# Fitting a minibinder to the helices and loops of a hydrolase

How do you grip a surface that is oily in some places and polar in others? On this target, an alpha/beta hydrolase fold family protein from Xanthomonadaceae, aromatic and aliphatic side chains lie among histidines, hydroxyl groups and exposed backbone. Covering the oily parts is generally favorable, but any polar group buried along the way needs a replacement for the water it loses.

Here we compare variants of a 79-residue minibinder, each against the best design so far, called the parent. The structures and binding effects may be plausible, but all are computed and none is measured.

The target sequence: MLGFAAGGGHIRGMDSRTDTDPRQPPAERAAKPRGPRRVLLLHGIWMPGASMGWLGARLAAAGYEPEVFAYAGAGAGPEASIARLVERLDEPCHVLAHSLGGLIVLGALREHPQLPVRRVVCLGTPLCGSAAAGGLARKAWSAAVLGRAAEVLQRGCPPWQGAAQVGLIAGRTPHGLGRFFGRFEGESDGTVAVAETRLPGLSDHTVIDASHSGLLFSAQAARLAEAFFRRGRFGD

The starting binder: MRLDVKHLEVITPNEILLEGEFPNGDTAKIRFRRDKDGLWWYRAVLIIDGKERIYEATNYFGHPLAAGEFSIAWAESKV

Backbone model:
């Protein structure tokens, strides 16, 4: 669970909060999973694996079996992380991936199309940065963040042709740190433009009111991911 | 609810302060600190309905922008 605190104790556990928290909409009864229950959770670059904890808890409540896959970010290069991921994807499963974690899992699936991954949901993953639409500024951001990882992850915009169904949930609410990421053409989550999240071959794509990391705490994103894992689509 | 970042200050190379307000008057004060291994963590003080809540990240981040982005999204999830 996110919200553990080392120093204060105030955030952990035992505090009863009786407030009607608008971030916690009424629990909906989800249909039990059909197919794989295992869901591998991939965090973004420079993020701890625990950043996936809130979404993991929502998936567990829906009957899935979430497992965090922690991997080294830009420093170690993506090849070792992909190799470890391939070993972990040894049984039928789904994947939920945030940000650049989506590029890691799709890269692994392109290299190893036999892996038994049925459905992938990406949260705010820049699947296609466009040089023509000012993508050089966005690419400079991606290169600075990814370091050496960029040469292994997909460049350009090859259509998705893998066996796994891939859905993407994009955010359109910029975070308050926007001045560090520059201007975007069109809607963005403050880190990734919605246009950068589109790719031919996706099974579905949707846009919600969340910032880049806000996707990790979005009840709507959790419901959409559950729907996609169950049906291969975000909508009914 | 969206946090309006009102102030962002680098106190030292190892310490950054962020302050913000929500539209309903709730506030957040988030302090980021870099440890000796170059990893970042944060401590947030939220004032929600006049009550102070203190939160400290249980894990570390590889870059202060990641800690900032995550902590803002986390704070927004609490309000």
């Amino acid at each position: 669970m996110l919200g553990f605190a080392a120093g204060g104790g105030h955030i952990r556990g035992m505090d009863s909060r009786t407030d009607t928290d608008p971030r916690q909409p009424p629990a909906e009864r989800a249909a039990k999973p059909r197919g794989p229950r295992r869901v591998l959770l991939l965090h973004g670059i420079w993020m701890p694996g625990a950043s996936m904890g809130w979404l993991g808890a929502r998936l567990a409540a829906a009957g899935y079996e979430p497992e965090v896959f922690a991997y080294a970010g830009a420093g170690a290069g993506p090849e070792a992380s992909i190799a470890r991921l391939v070993e972990r994807l040894d049984e039928p499963c789904h994947v939920l991936a945030h940000s650049l974690g989506g590029l890691i899992v799709l890269g692994a699936l392109r290299e190893h199309p036999q892996l038994p991954v049925r459905r992938v949901v990406c949260l705010g993953t820049p699947l296609c940065g466009s040089a023509a639409a000012g993508g050089l500024a966005r690419k400079a951001w991606s290169a600075a963040v990814l370091g050496r990882a960029a040469e292994v992850l997909q460049r350009g915009c090859p259509p998705w042709q893998g066996a796994a169904q891939v859905g993407l949930i994009a955010g359109r609410t910029p975070h308050g740190l926007g001045r560090f990421f520059g201007r975007f053409e069109g809607e963005s989550d403050g880190t990734v433009a919605v246009a950068e999240t589109r790719l031919p071959g996706l099974s579905d794509h949707t846009v919600i009111d969340a910032s880049h990391s806000g996707l990790l705490f979005s009840a709507q994103a959790a419901r959409l991911a559950e729907a996609f894992f169950r049906r291969g689509r975000f909508g009914d | 609810m969206r946090l309006d970042v009102k102030h962002l200050e680098v106190i030292t190379p190892n310490e950054i302060l962020l302050e913000g307000e929500f539209p309903n008057g709730d506030t957040a004060k988030i302090r980021f600190r870099r440890d000796k291994d170059g990893l970042w963590w944060y401590r947030a003080v939220l004032i929600i309905d006049g009550k102070e809540r203190i939160y400290e990240a249980t894990n570390y981040f590889g870059h202060p922008l990641a800690a900032g982005e995550f902590s803002i999204a986390w704070a927004e999830s609490k309000v």

## The binder's loops and sheet

What happens when a loop histidine in the binder grows into tryptophan? H63W is predicted to weaken binding, so the parent stays. H63 rests against the target's W46, whereas the mutant cannot be placed reliably on the target. The larger ring may not fit, though that is only an inference.

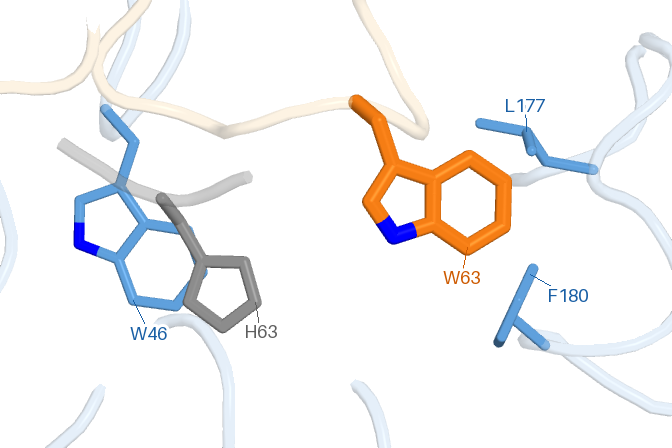
H63W is shown with the mutant laid onto the parent's pose, the old side chain in gray, the new one in orange, and target residues W46, L177 and F180 in blue. Only one of the repeated predictions is pictured each time, with dashes for its possible hydrogen bonds; some don't hold up in repeat predictions, and the text doesn't count them.

Does reversing a charge on the binder's fifth strand matter? R53E is predicted to strengthen binding greatly, and this mutant becomes the parent. Neither arginine nor glutamate holds a lasting contact with the target. The binder shifts, its E69 gaining a hydrogen bond to the backbone of target S213 while its V5 leaves target G176. An electrostatic effect is possible, but the contacts do not explain so large a gain.

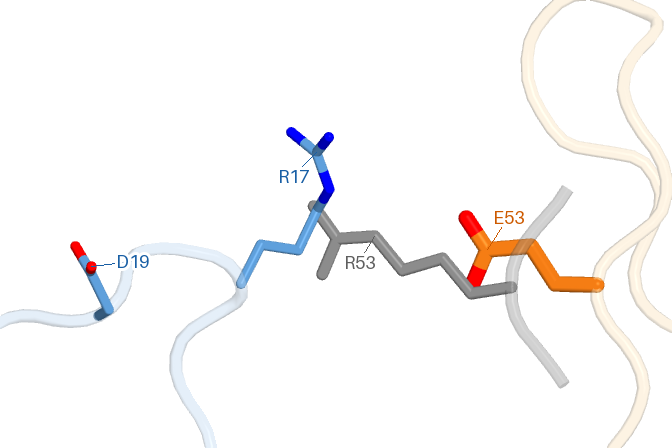
R53E is shown with target residues R17 and D19.

How does R2W, in the loop at the binder's N-terminus, fare? It is predicted to weaken binding sharply and is dropped. R2 donates a hydrogen bond to the backbone of target P174, and with tryptophan no dependable pose emerges. A rigid ring is probably a poor substitute for a long, flexible donor reaching toward a carbonyl.

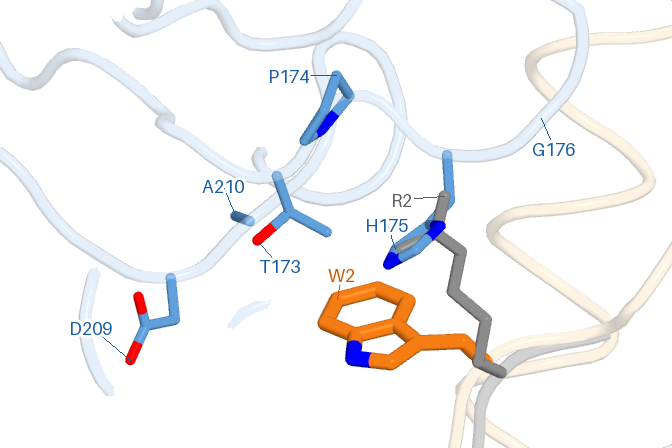
R2W is shown with target residues T173, P174, H175 and G176.

What about F61M, which trades a ring in a binder loop for a flexible chain? This edit is also predicted to weaken binding greatly, so F61 stays. The phenylalanine lies against target M47 and P48, while the mutant has no convincing placement. Both side chains are hydrophobic, which suggests that the flat shape matters too.

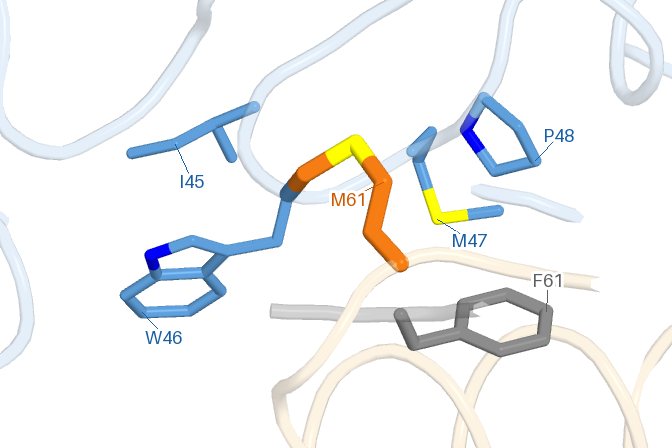
F61M is shown with target residues I45, W46, M47 and P48.

## The binder's helix

What does G68V do in the binder's helix? It is predicted to strengthen binding and is carried forward. Glycine only grazes target L177, whereas valine packs against it, although the pose adjusts and binder L65 loses contact with target F180. The gain plausibly comes from covering the leucine, and replacing a flexible glycine may also steady the helix.

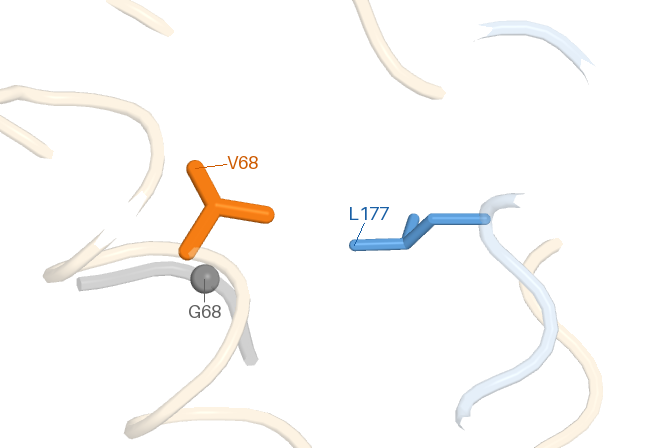
G68V is shown with target residue L177.

What if R2L at the binder's N-terminus is paired with A73I in its helix? Together they are predicted to weaken binding severely, and neither is kept. In the parent, R2 bonds to the backbone of target P174 and the small A73 sits against target S213 and F217. The mutant yields no trustworthy pose. Leucine's side chain cannot donate that bond and isoleucine may crowd the helix face, but the two effects cannot be separated.

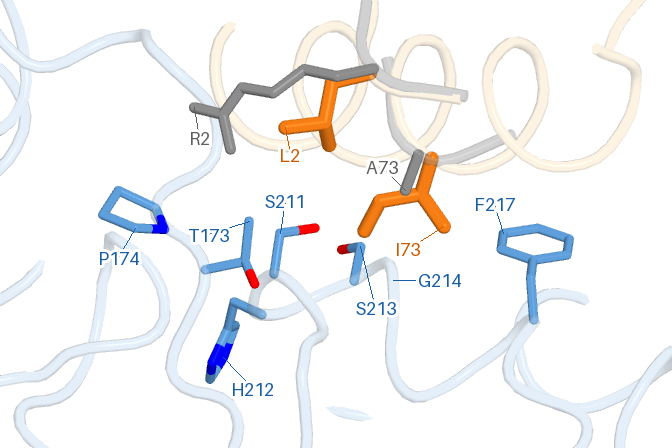
R2L and A73I are shown with the mutant laid onto the parent's pose, alongside target residues including P174, S213 and F217.

How does the helix respond to E69N, which makes a glutamate shorter and neutral? The edit is predicted to weaken binding and is set aside. Binder E69 lies against target H175, L177 and S213, hydrogen bonding to both the side chain and backbone of S213. In a shifted pose, asparagine touches and bonds to H175 alone, and binder R2 also meets that histidine. The glutamate's reach, and perhaps its charge, seems to help it span this polar patch.

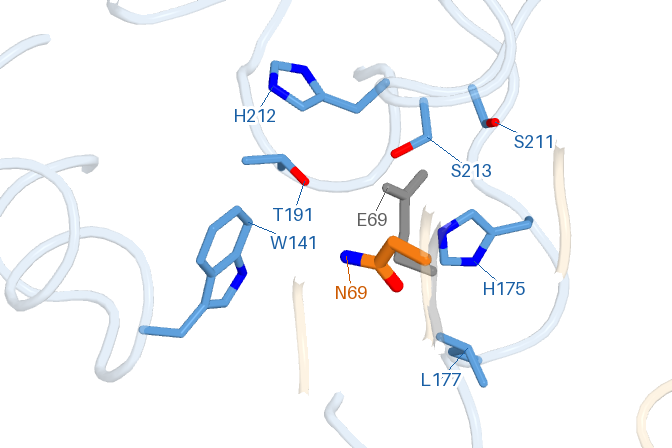
E69N is shown with target residues including H175, L177, T191, H212 and S213.

One turn along the helix, what comes of I72N? Binding is predicted to weaken by a wide margin, and the parent stands. Binder I72 presses against target L177, but the mutant cannot be positioned with any certainty. An amide is likely a poor partner for leucine, which offers it no side-chain hydrogen bond in return for lost water.

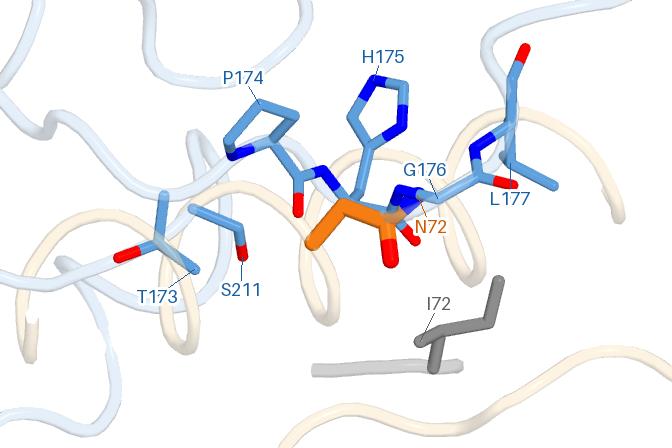
I72N is shown with the mutant laid onto the parent's pose, alongside target residues including H175, G176 and L177.

What follows when two aromatics in the helix change together, as F70M and W74F? The pair is predicted to weaken binding greatly and is discarded. Binder F70 nestles among target M47, S51, L216 and F217, and binder W74 also leans on F217. No reliable pose is found for the mutant. Losing the well-surrounded ring at position 70 is a plausible cause, though neither edit is tested alone.

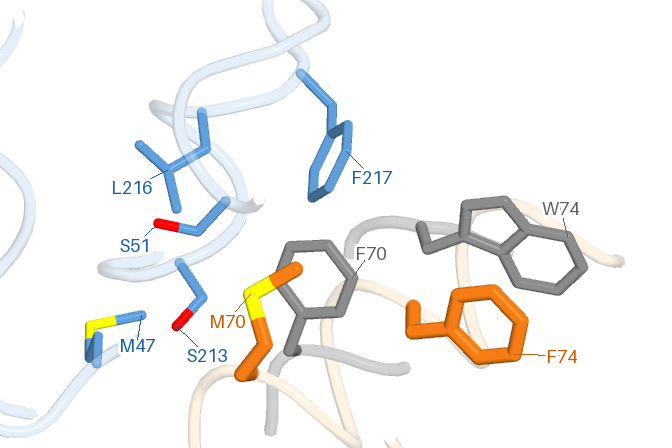
F70M and W74F are shown with target residues M47, S51, S213, L216 and F217.

Back at the helix glutamate, what does E69S do? It is predicted to weaken binding sharply, so E69 remains. The pose shifts, and serine keeps a hydrogen bond to target S213 but gives up the bond to its backbone and the packing against H175, L177 and S213. Taken with the asparagine mutant, this suggests that a short, neutral side chain falls short here even when it finds a polar partner.

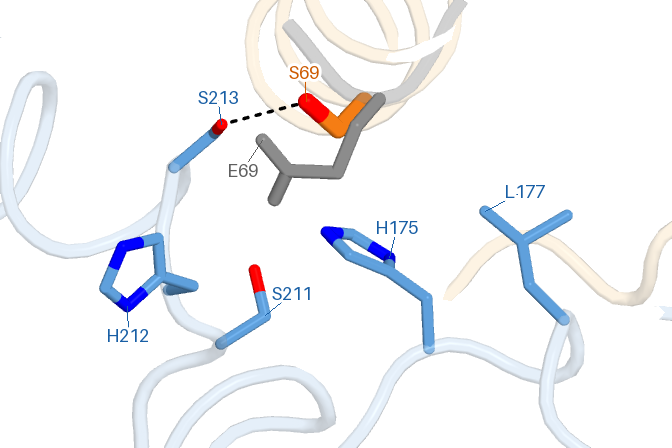
E69S is shown with target residues H175, L177, S211, H212 and S213.

## The sheet behind the interface

What is the effect of G20I and F32Y, on the binder's second and third strands? These edits are predicted to weaken binding greatly and are left behind. Neither position makes a persistent target contact, before or after. Yet the binder moves, its R2 losing the bond to target P174 and its V68 parting from target L177. Added bulk may distort the fold that presents those residues, with either edit or both responsible.

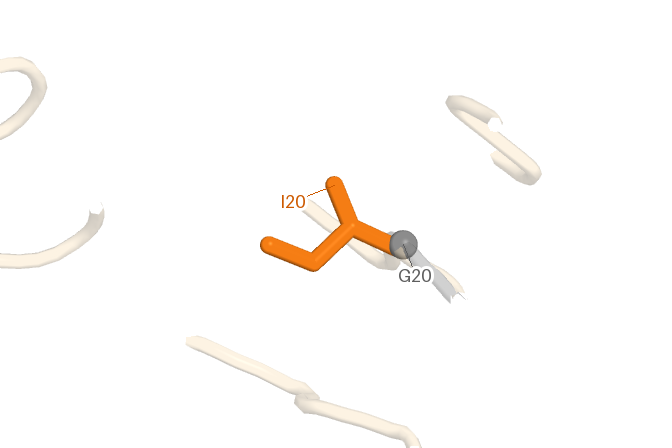
G20I is shown with no target residue near enough to draw.

## Where loop and helix meet the target

How do N59E in the binder's loop and W74L in its helix fare together? They are predicted to strengthen binding, and both enter the parent. N59 touches only target P48, while E59 also reaches A50 and hydrogen bonds to the backbone of G49 and A50. Those target residues begin a helix, where exposed NH groups generally suit a carboxylate.

Meanwhile, binder L74 keeps the contact with target F217, so an aromatic ring seems dispensable there. As the pose shifts, binder E69 trades its bond to the backbone of target S213 for one to target T191. Neither edit can take the credit alone.

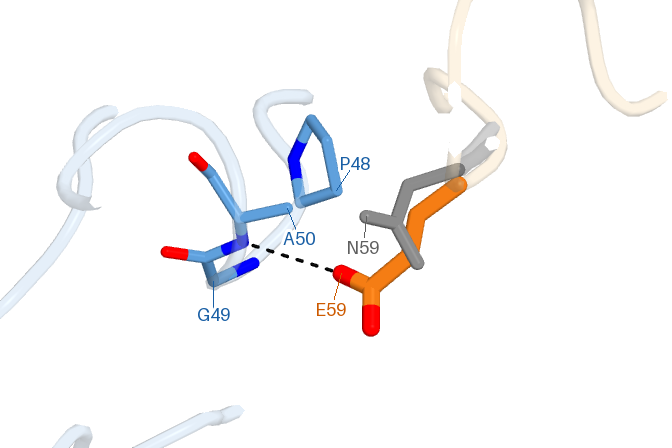
N59E is shown with target residues P48, G49 and A50.

What if the same loop turns more hydrophobic, through E59M and G62F? Binding is predicted to weaken greatly, and the parent is unchanged. Methionine touches target P48, A50 and S51 but loses the glutamate's backbone hydrogen bonds. Phenylalanine preserves glycine's backbone-to-backbone bond with target W46 and adds packing against W46, M47 and P48, while binder V5 meets target G176. Extra contact is evidently no guarantee. The cost may lie in unpaired backbone groups, in a loop that needs glycine's flexibility, or in both.

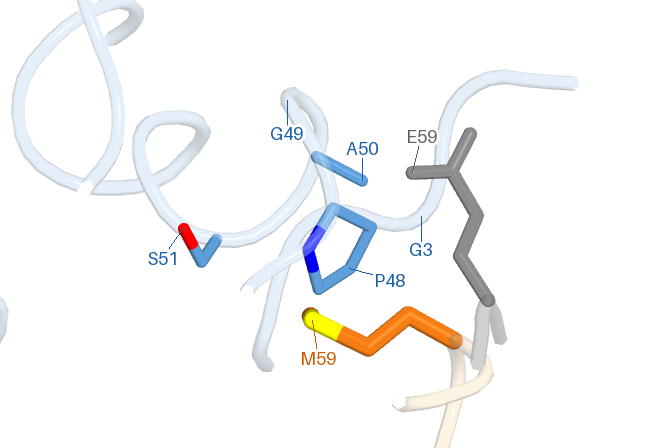
E59M is shown with target residues including P48, G49, A50 and S51.

What does removing a side chain from this loop do? Y60G is predicted to strengthen binding and joins the parent. Tyrosine and glycine both merely brush target P48, and binder E59 loses its bond to the backbone of target G49, so the contacts do not account for the gain. Glycine may let the loop adopt a more comfortable shape.

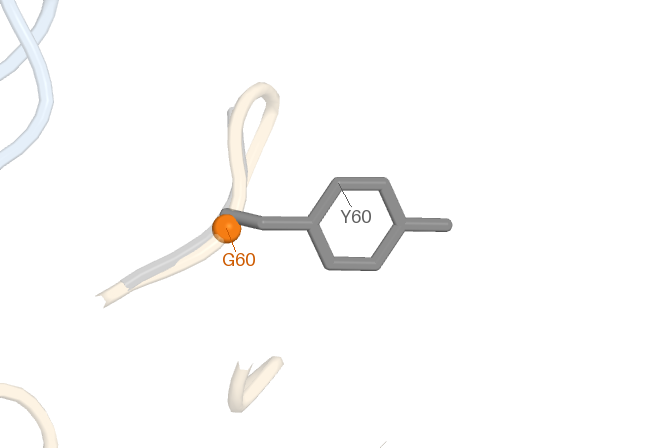
Y60G is shown without target residues, as none lies close enough.

And how does V68I, which adds one carbon in the helix, compare? It is predicted to leave binding about the same, so valine stays. Both side chains rest on target L177. Binder R2 picks up contact with target T173, and binder E69 exchanges its bonds to target H175 and T191 for one to the backbone of S213. Valine apparently covers the leucine well enough already.

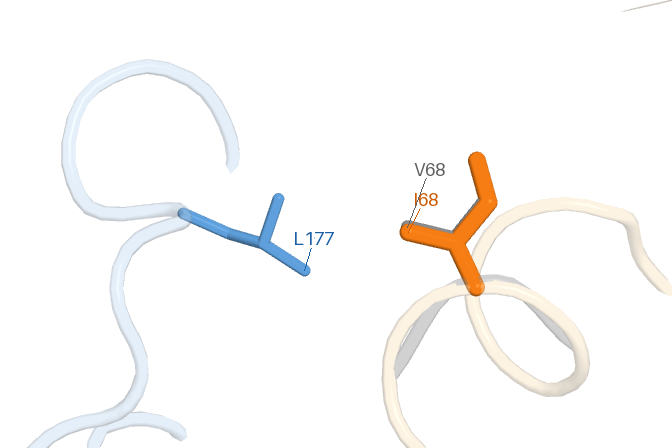
V68I is shown with the parent laid onto the mutant's pose, beside target residue L177.

## The whole interface

The best design of the series carries R53E, N59E, Y60G, G68V and W74L, and it is predicted to bind far more strongly than the starting binder.

Its sequence: MRLDVKHLEVITPNEILLEGEFPNGDTAKIRFRRDKDGLWWYRAVLIIDGKEEIYEATEGFGHPLAAVEFSIALAESKV

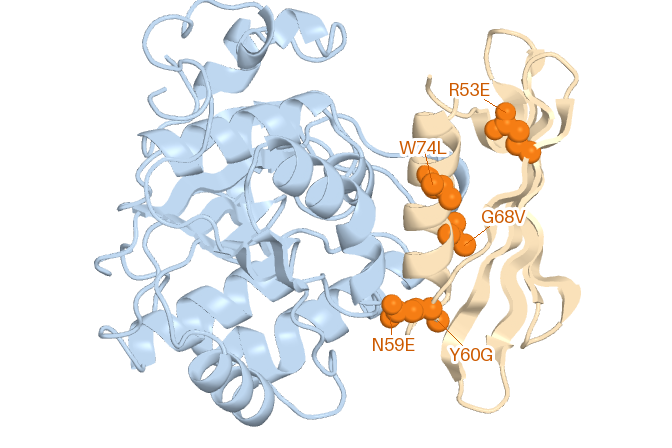
The final complex is shown with the target in pale blue, the binder in pale orange, and the side chains that differ from the start as orange spheres.

The predictions favor a binder helix with a long polar side chain amid hydrophobic ones. Glutamate at position 69 hydrogen bonds to target H175, T191 and S213. Around it, valine or isoleucine at 68 and isoleucine at 72 cover target L177, and phenylalanine at 70 fits among target M47, S51, L216 and F217. Alanine at 73 and leucine at 74 also meet F217, though the evidence for positions 70, 73 and 74 comes from paired edits.

In the binder's loops, the models favor arginine at 2 for the backbone of target P174, phenylalanine at 61 against target M47 and P48, and histidine at 63 against target W46. The preferred loop also has glutamate at 59 and glycines at 60 and 62. On the sheet, glutamate is strongly preferred to arginine at 53, despite making no lasting contact.

The same predictions argue against shortening binder E69, making position 72 polar, replacing the ring at 61 with methionine, or putting tryptophan at 2 or 63. More tentatively, they discourage extra bulk at 73 or at 20 and 32 in the sheet, and trading the loop's polar and flexible residues for more hydrophobic contact.